# A nanobody against a gammaproteobacterial ADP-ribose pyrophosphatase

The starting design is a nanobody of 112 residues that lies across the strands and neighbouring loops of an ADP-ribose pyrophosphatase from Gammaproteobacteria.

Target sequence: MRKTLQKTFSQSDVNILSEKTCYSGFLKIKQFQLKCRLFQGGWSEVFTRELVLRTPGVGVLLYDSKLDKLLMIEQFRIGCLQDDQNGPWALELVAGLIEDGEGSADVARREAEEEAGITLNRLISVCEYYNSPGASSEKLSIYCALIDLSNIEEGIFGLASEAENIRSIIIDRSTAEAAVQSGQINNAMSIIAIQWLALNLHELQHDQ

Starting nanobody: EVQLVESGGGLVQAGGSLRLSCVASGITLSTYYVAWYRQPPGNERDWVATIFYEATFYADSVKGRFTVSRDNAKNTLYLQMNSLEPEDTATYYCWDGSRDIWGQGTLVTVSS

In silico complex, binder last:
Amino acid sequence: MRKTLQKTFSQSDVNILSEKTCYSGFLKIKQFQLKCRLFQGGWSEVFTRELVLRTPGVGVLLYDSKLDKLLMIEQFRIGCLQDDQNGPWALELVAGLIEDGEGSADVARREAEEEAGITLNRLISVCEYYNSPGASSEKLSIYCALIDLSNIEEGIFGLASEAENIRSIIIDRSTAEAAVQSGQINNAMSIIAIQWLALNLHELQHDQ
Amino acid sequence: EVQLVESGGGLVQAGGSLRLSCVASGITLSTYYVAWYRQPPGNERDWVATIFYEATFYADSVKGRFTVSRDNAKNTLYLQMNSLEPEDTATYYCWDGSRDIWGQGTLVTVSS
């Protein structure tokens, strides 16, 4: 019986022999030759892994606890192109990439102003996670911000020069929960945030 | 004027040490993936060392002798090279993974 969760190996148990760039365009893909410690003892033979290098990102769940409503966004996502049930436009959190020299909370504040026209005050840390660790370095941070949506209108945002076209959407929290259940909201960041909100609803509605 | 500028190269005797610097200007040096590479005369560019978030990784040929580090306040990446060997002779380049930008290189010559 385990008393605490503890991993067997760490960074010292991997030996990187070489790395090279396989592709460098919009995506950057590195190929590594490496060895790892084996659970049964010793080191593995040399093997190859490919890694998509991804800038870390942040999302912020915009919640009005008084109205029990969320502000979310809709935009085109190439990764959903094949989805004939929900199509390639995703319903997501306000989100952005962490640029060099920025902290994740600073990005959450900046993106809320840019994508929704909202100035954030207090941020609540939800979690930090690897989105697809088998092939990607993408690490995402999620925040929740308590906001006042009573005078906020849905709008169109984004930079045309970057082919960015974003629609903001104000929806009931319960509608978002049902959309997660039905698969209409189908990206990990949004699912995690909405489910976290459901688990913490009592605390958020009493925490003034 | 976005650029990476390496410095600190030169001629050194085997067993000696050098510290290379790579200063970024016009941009903030990548906070998640920066690396050193080297190109020996007449050969392909080889990976030397990487800072990946807070973790550091080294090619086998330099492990234990080279140390990569960064100073964010100075917007600079460093490579401390100790116990230098003639086979370390190469032009050393830094690379910024956020913007896919290379420096111009600094030559290190290790004489026996």

Residues are numbered sequentially along each chain, without an antibody scheme. In the binder's CDR1 loop, Thr28 and Thr31 meet target Asp100, Tyr32 rests on the target loop from Arg54 to Pro56, and Tyr33 reaches target Glu19, Lys30 and Leu53. In CDR2, Phe52 covers target Leu51, Leu53 and Ser137, while CDR3 lies by target Ser24, Lys28 and Lys30. The framework also takes part, through Tyr37 and Trp47 beside target Glu19.

All structures and outcomes here are computed rather than measured, with each effect drawn from a comparison of predicted interfaces. Each edit is made on the best design so far, called the template, and judged against it.

## Trial 1: Y32W

Binding is evaluated for Y32W in CDR1, and the edit is predicted to help. Tryptophan keeps the tyrosine's contacts with target Arg54, Thr55 and Pro56 and extends to Leu53, so the larger ring probably buries more nonpolar surface. Nearby, binder Trp47 and Thr50 take over hydrogen bonding to target Glu19 from Tyr37, and binder Phe52 leaves target Leu53. Y32W enters the template.

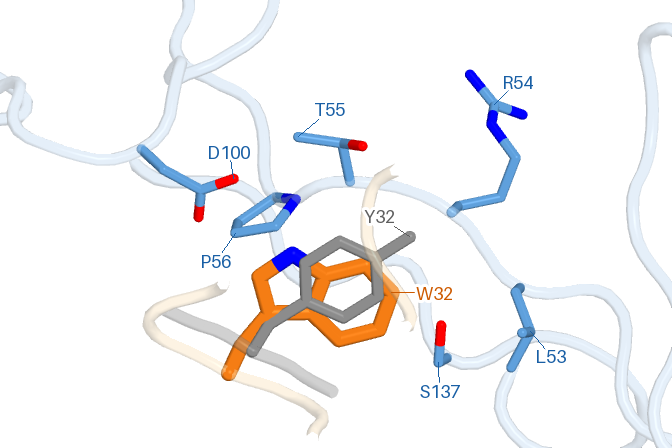
Y32W, with the old side chain in gray, the new one in orange, and target residues including Leu53, Arg54, Thr55 and Pro56 in blue. Each close-up shows one of several predicted models, with close polar atoms joined by dashes; the discussion ignores those that don't recur across predictions.

## Trial 2: A55K

As a result of A55K in CDR2, much of the predicted affinity is lost. Alanine only grazes target Gln11, and with lysine the complex cannot be placed reliably, so no new contacts can be read to explain the loss. The template keeps Ala55.

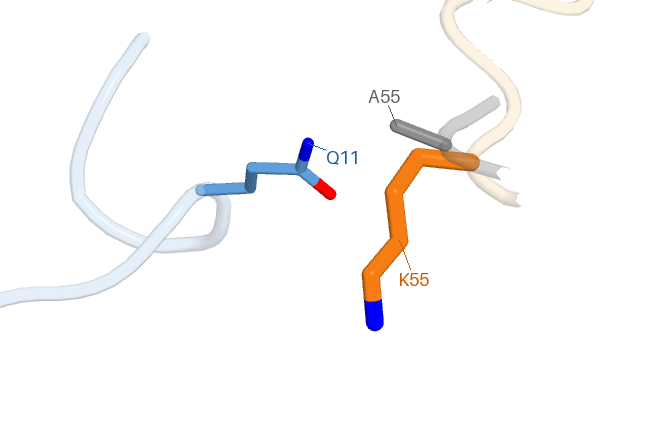
A55K beside target Gln11.

## Trial 3: W95E

Variant W95E behaves as an improved binder in the prediction. The CDR3 tryptophan lies against target Lys30 and Leu53, whereas glutamate forms a salt bridge with that lysine. The charge pair apparently outweighs both the lost packing and the closeness of another acid, target Glu19. Binder Asp100 also settles against target Ser24, while binder Ser98 loses its hydrogen bond to target Asp100. W95E is carried forward.

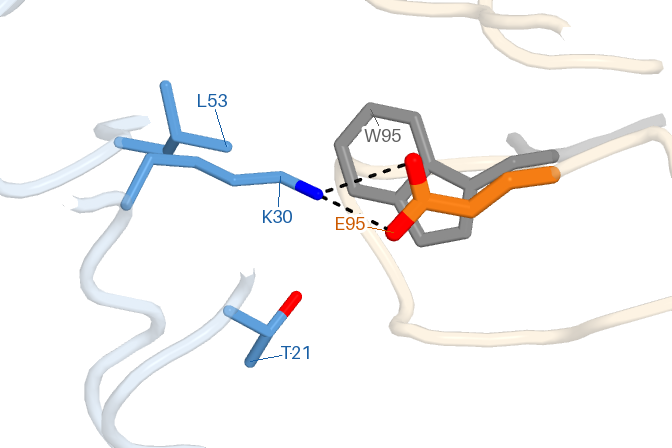
W95E with target Thr21, Lys30 and Leu53.

## Trial 4: R99K

Predicted binding strength for the R99K variant is higher than for the template. Arginine and lysine at this CDR3 position both form a salt bridge with target Asp100, so the contacts do not account for the gain. R99K joins Y32W and W95E in the template.

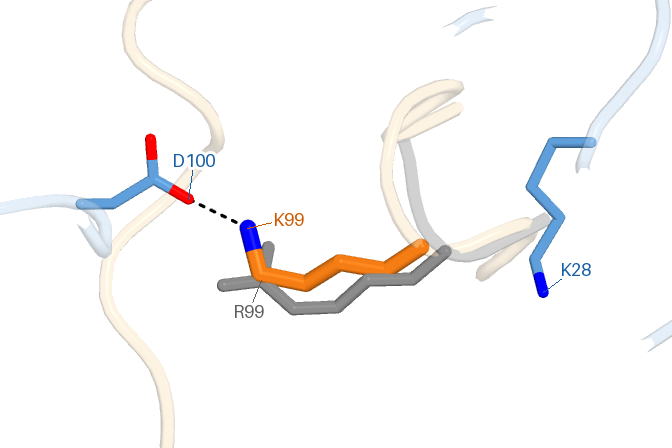
R99K with target Lys28 and Asp100.

## Trial 5: F52H

When F52H in CDR2 is evaluated, it hurts modelled binding severely. Phenylalanine sits against target Leu51 and Ser137, which histidine hardly reaches. The smaller, more polar ring is probably a poor cover for the leucine. The hydrogen bond from binder Tyr37 to target Glu19, present again in the template, also disappears. Phe52 stays.

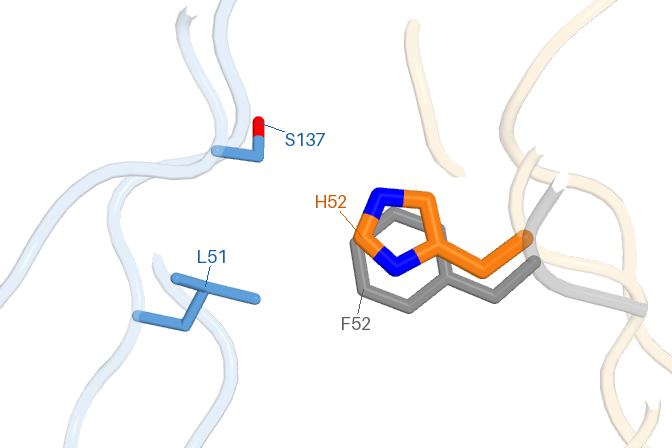
F52H with target Leu51 and Ser137.

## Trial 6: W32Y

As a result of W32Y, which restores the starting residue, predicted affinity is lost. Tyrosine now makes hydrogen bonds to the backbone of target Arg54 and Thr55 but gives up Leu53, and binder Tyr37 loses its bond to target Glu19. Together with the first trial, this suggests that broad ring contact is worth more here than added polar bonds. Trp32 is retained.

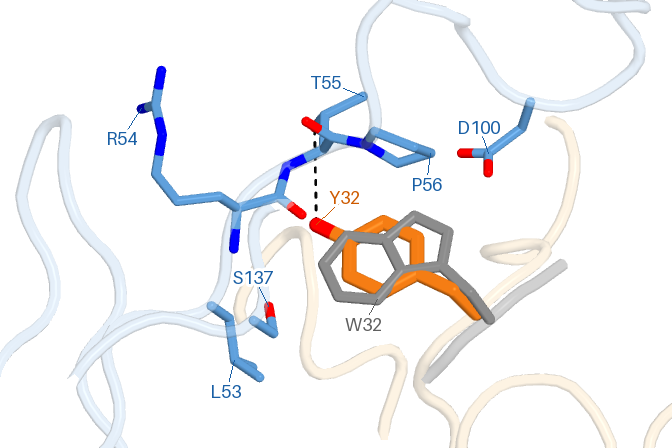
W32Y against target Leu53, Arg54, Thr55 and Pro56.

## Trial 7: T28E

Variant T28E is modelled as a weaker binder. Like threonine, glutamate at this CDR1 position touches target Asp100, and it adds a hydrogen bond to the backbone of target Gly101, while the bond from binder Tyr37 to target Glu19 drops out. Bringing two carboxylates together may cost more than the new bond returns. The edit is set aside.

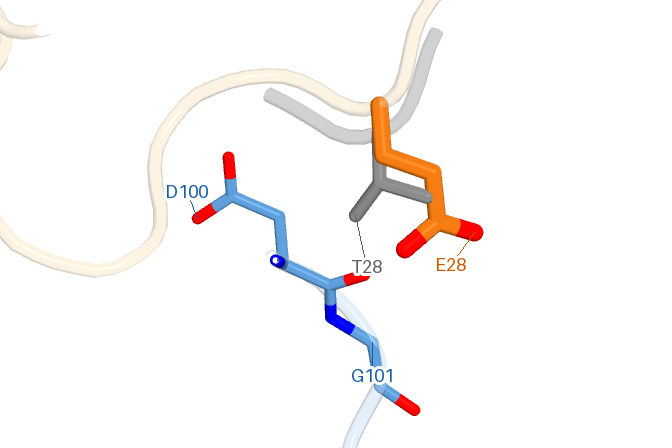
T28E beside target Asp100 and Gly101.

## Trial 8: W32K

Computed binding strength for the W32K variant is far lower than for the template. Of the tryptophan's target partners, lysine keeps only Pro56, turning instead to form a salt bridge with Asp100 and a hydrogen bond to the backbone of Ile98. Binder Thr31 and Tyr37 lose contacts as well. A slender, charged chain seems unable to replace a wide ring on this loop, and Trp32 remains.

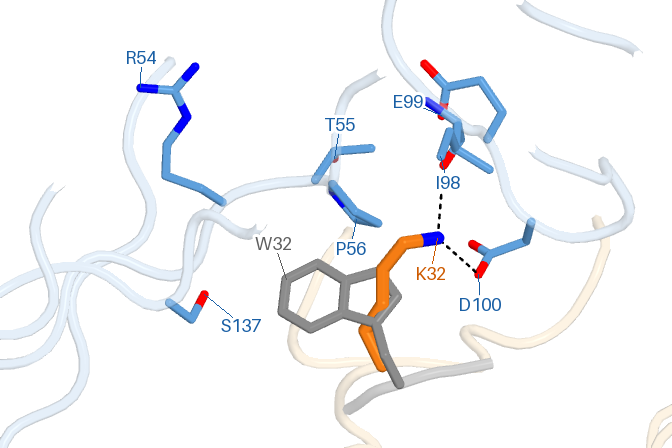
W32K among target residues including Pro56, Ile98 and Asp100.

## Trial 9: S30K

Binding is evaluated for S30K in CDR1, and the edit is predicted to hurt it greatly. Serine scarcely meets target Asp100, whereas lysine forms a salt bridge with it. However, neighbouring binder Thr31 loses its hydrogen bonds and packing with that same aspartate. The lysine may displace a better arrangement, and new CDR3 bonds to target Lys28 do not make up the difference. The template is unchanged.

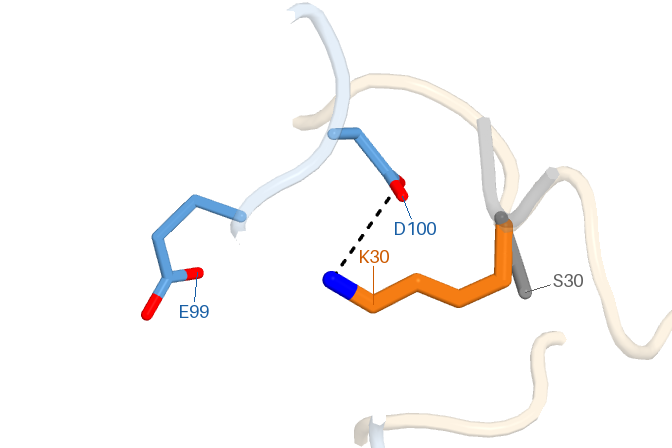
S30K near target Glu99 and Asp100.

## Trial 10: D100L

With D100L in the binder's CDR3, predicted affinity toward the target falls. The aspartate makes a hydrogen bond to target Ser24 and lies against both Ser24 and Lys28. Leucine keeps that packing and adds target Thr21, but has neither the hydrogen bond nor the charge. This polar, lysine-bearing patch appears to prefer an acid, and the binder keeps Asp100.

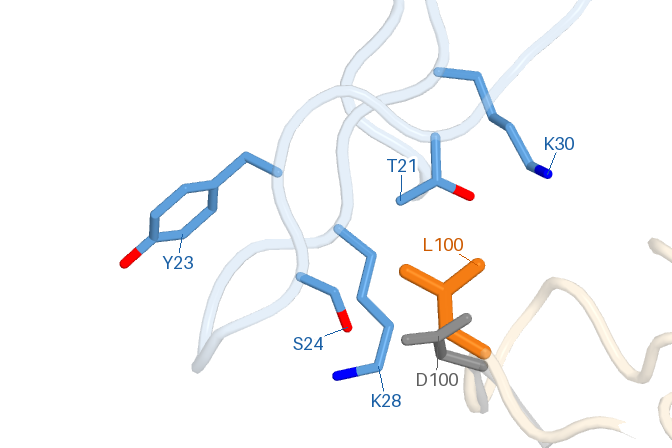
Binder D100L with target Thr21, Tyr23, Ser24, Lys28 and Lys30.

## Trial 11: T28S

Variant T28S behaves as a compromised binder in the prediction. Serine touches target Asp100 just as threonine does, so the contacts leave the loss unexplained. Since glutamate also falls short, threonine's branched shape may help to seat CDR1. Thr28 stays.

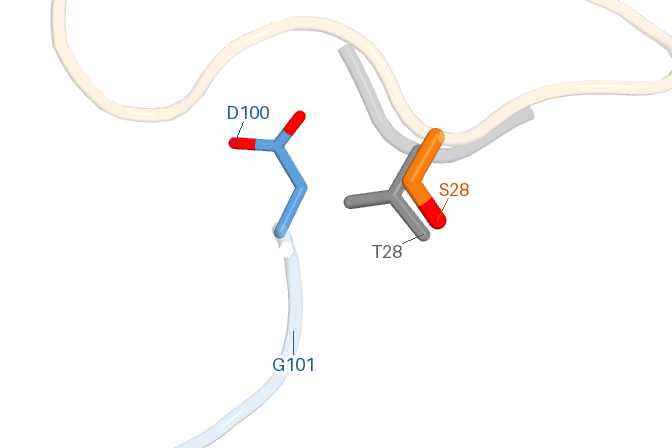
T28S beside target Asp100 and Gly101.

## Trial 12: D100E

Modelled binding strength for the binder's D100E variant seems level with the template. Glutamate still lies against target Ser24 and Lys28, moves its hydrogen bond from Ser24 to Thr21, and reaches target Lys30 for a salt bridge. The added contacts bring no clear benefit, but the contrast with leucine suggests that an acidic group matters more than its exact partners. The edit is not carried forward.

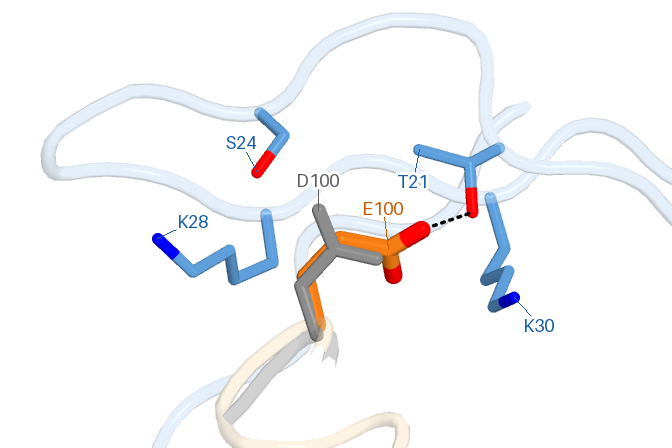
Binder D100E with target Thr21, Ser24, Lys28 and Lys30.

## Trial 13: Y33S

On evaluation, Y33S in CDR1 does great harm to predicted binding. Tyrosine forms a hydrogen bond with target Glu19 and rests on Lys30 and Leu53, while serine loses the bond and only brushes the other two. Binder Thr31 and Trp32 also lose some packing, which suggests that the ring helps to hold the surrounding loop against the target. Tyr33 is kept.

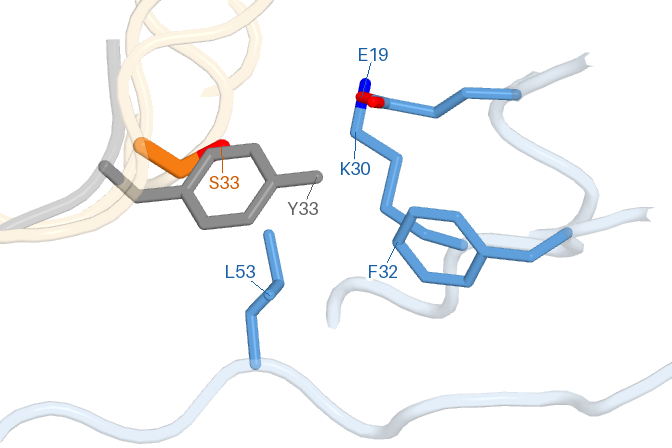
Y33S with target Glu19, Lys30, Phe32 and Leu53.

## Trial 14: T50Y

As a result of T50Y in CDR2, computed affinity drops steeply. Threonine's hydrogen bond to target Glu19 gives way to ring contact with target Phe32. Binder Glu95 gains a salt bridge with target Lys28, but binder Thr31 loosens from target Asp100 and binder Tyr37 from the backbone of target Glu19. Such scattered changes suggest that the bulky ring shifts the whole interface. The template keeps Thr50.

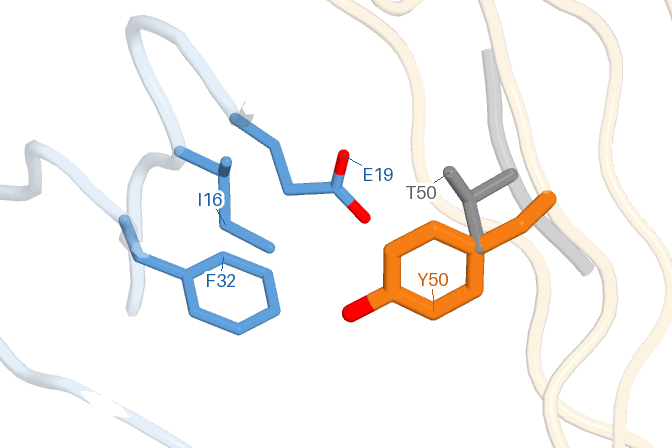
T50Y with target Ile16, Glu19 and Phe32.

## Trial 15: Y33F

Variant Y33F is predicted to bind about as well as the template. Phenylalanine cannot form the hydrogen bond to target Glu19, yet it lies against that residue and preserves the packing on Lys30 and Leu53. Read alongside Y33S, this points to the ring as the important part and the hydroxyl as dispensable. With no clear gain, Tyr33 remains.

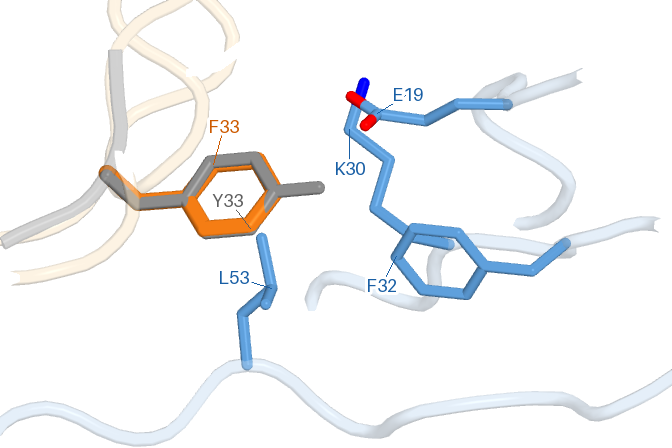
Y33F with target Glu19, Lys30, Phe32 and Leu53.

## Trial 16: S30R

Expected binding strength for the S30R variant is far below that of the template. Where serine only skims target Asp100, arginine makes a hydrogen bond to target Thr55. As with S30K, CDR3 gains bonds to target Lys28 while binder Thr31 loses its packing on target Asp100. Binder Tyr37 also loses its bond to the backbone of target Glu19. Both long, basic side chains thus seem to unseat CDR1, whichever partner they find. Ser30 is retained.

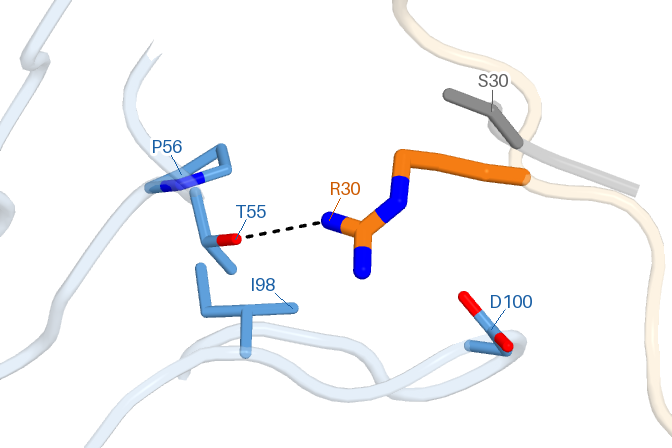
S30R with target Thr55, Pro56, Ile98 and Asp100.

## The design with Y32W, W95E and R99K

The best design overall carries Y32W, W95E and R99K. It is predicted to bind far better than the starting nanobody, and its interface is modelled with confidence.

Final nanobody: EVQLVESGGGLVQAGGSLRLSCVASGITLSTWYVAWYRQPPGNERDWVATIFYEATFYADSVKGRFTVSRDNAKNTLYLQMNSLEPEDTATYYCEDGSKDIWGQGTLVTVSS

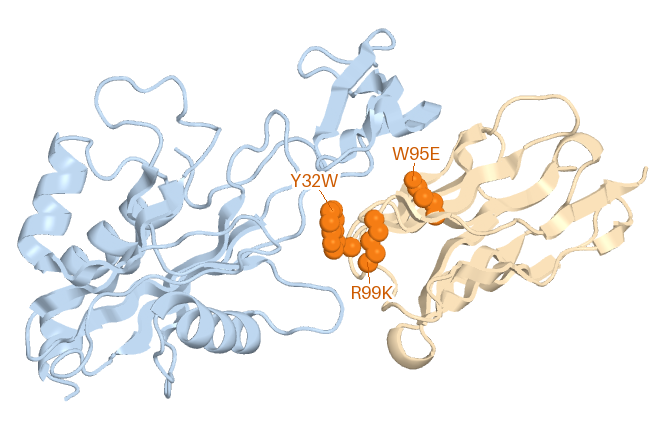
The whole final complex, with the target in pale blue, the binder in pale orange, and the side chains that differ from the start as orange spheres.

## What this target wants from a binder

The predictions favor aromatic rings over the target's surface from Leu51 to Pro56. Tryptophan is the best residue tried at binder position 32, tyrosine or phenylalanine serves at 33, and phenylalanine is much preferred to histidine at 52.

Around these rings they favor complementary charges: glutamate at binder position 95 for target Lys30, lysine at 99 for target Asp100, and either acid at 100 beside target Ser24 and Lys28. Binder Thr28 and Thr31 hold target Asp100, while binder Tyr37, Trp47 and Thr50 bond to target Glu19, although positions 31, 37 and 47 are not tested directly.

The predictions disfavor trading the rings for smaller polar side chains, or placing lysine or arginine at binder position 30, tyrosine at 50, lysine at 55, leucine at 100, or serine or glutamate at 28. A new salt bridge or hydrogen bond is no assurance of better predicted binding, especially when established contacts nearby are lost with it.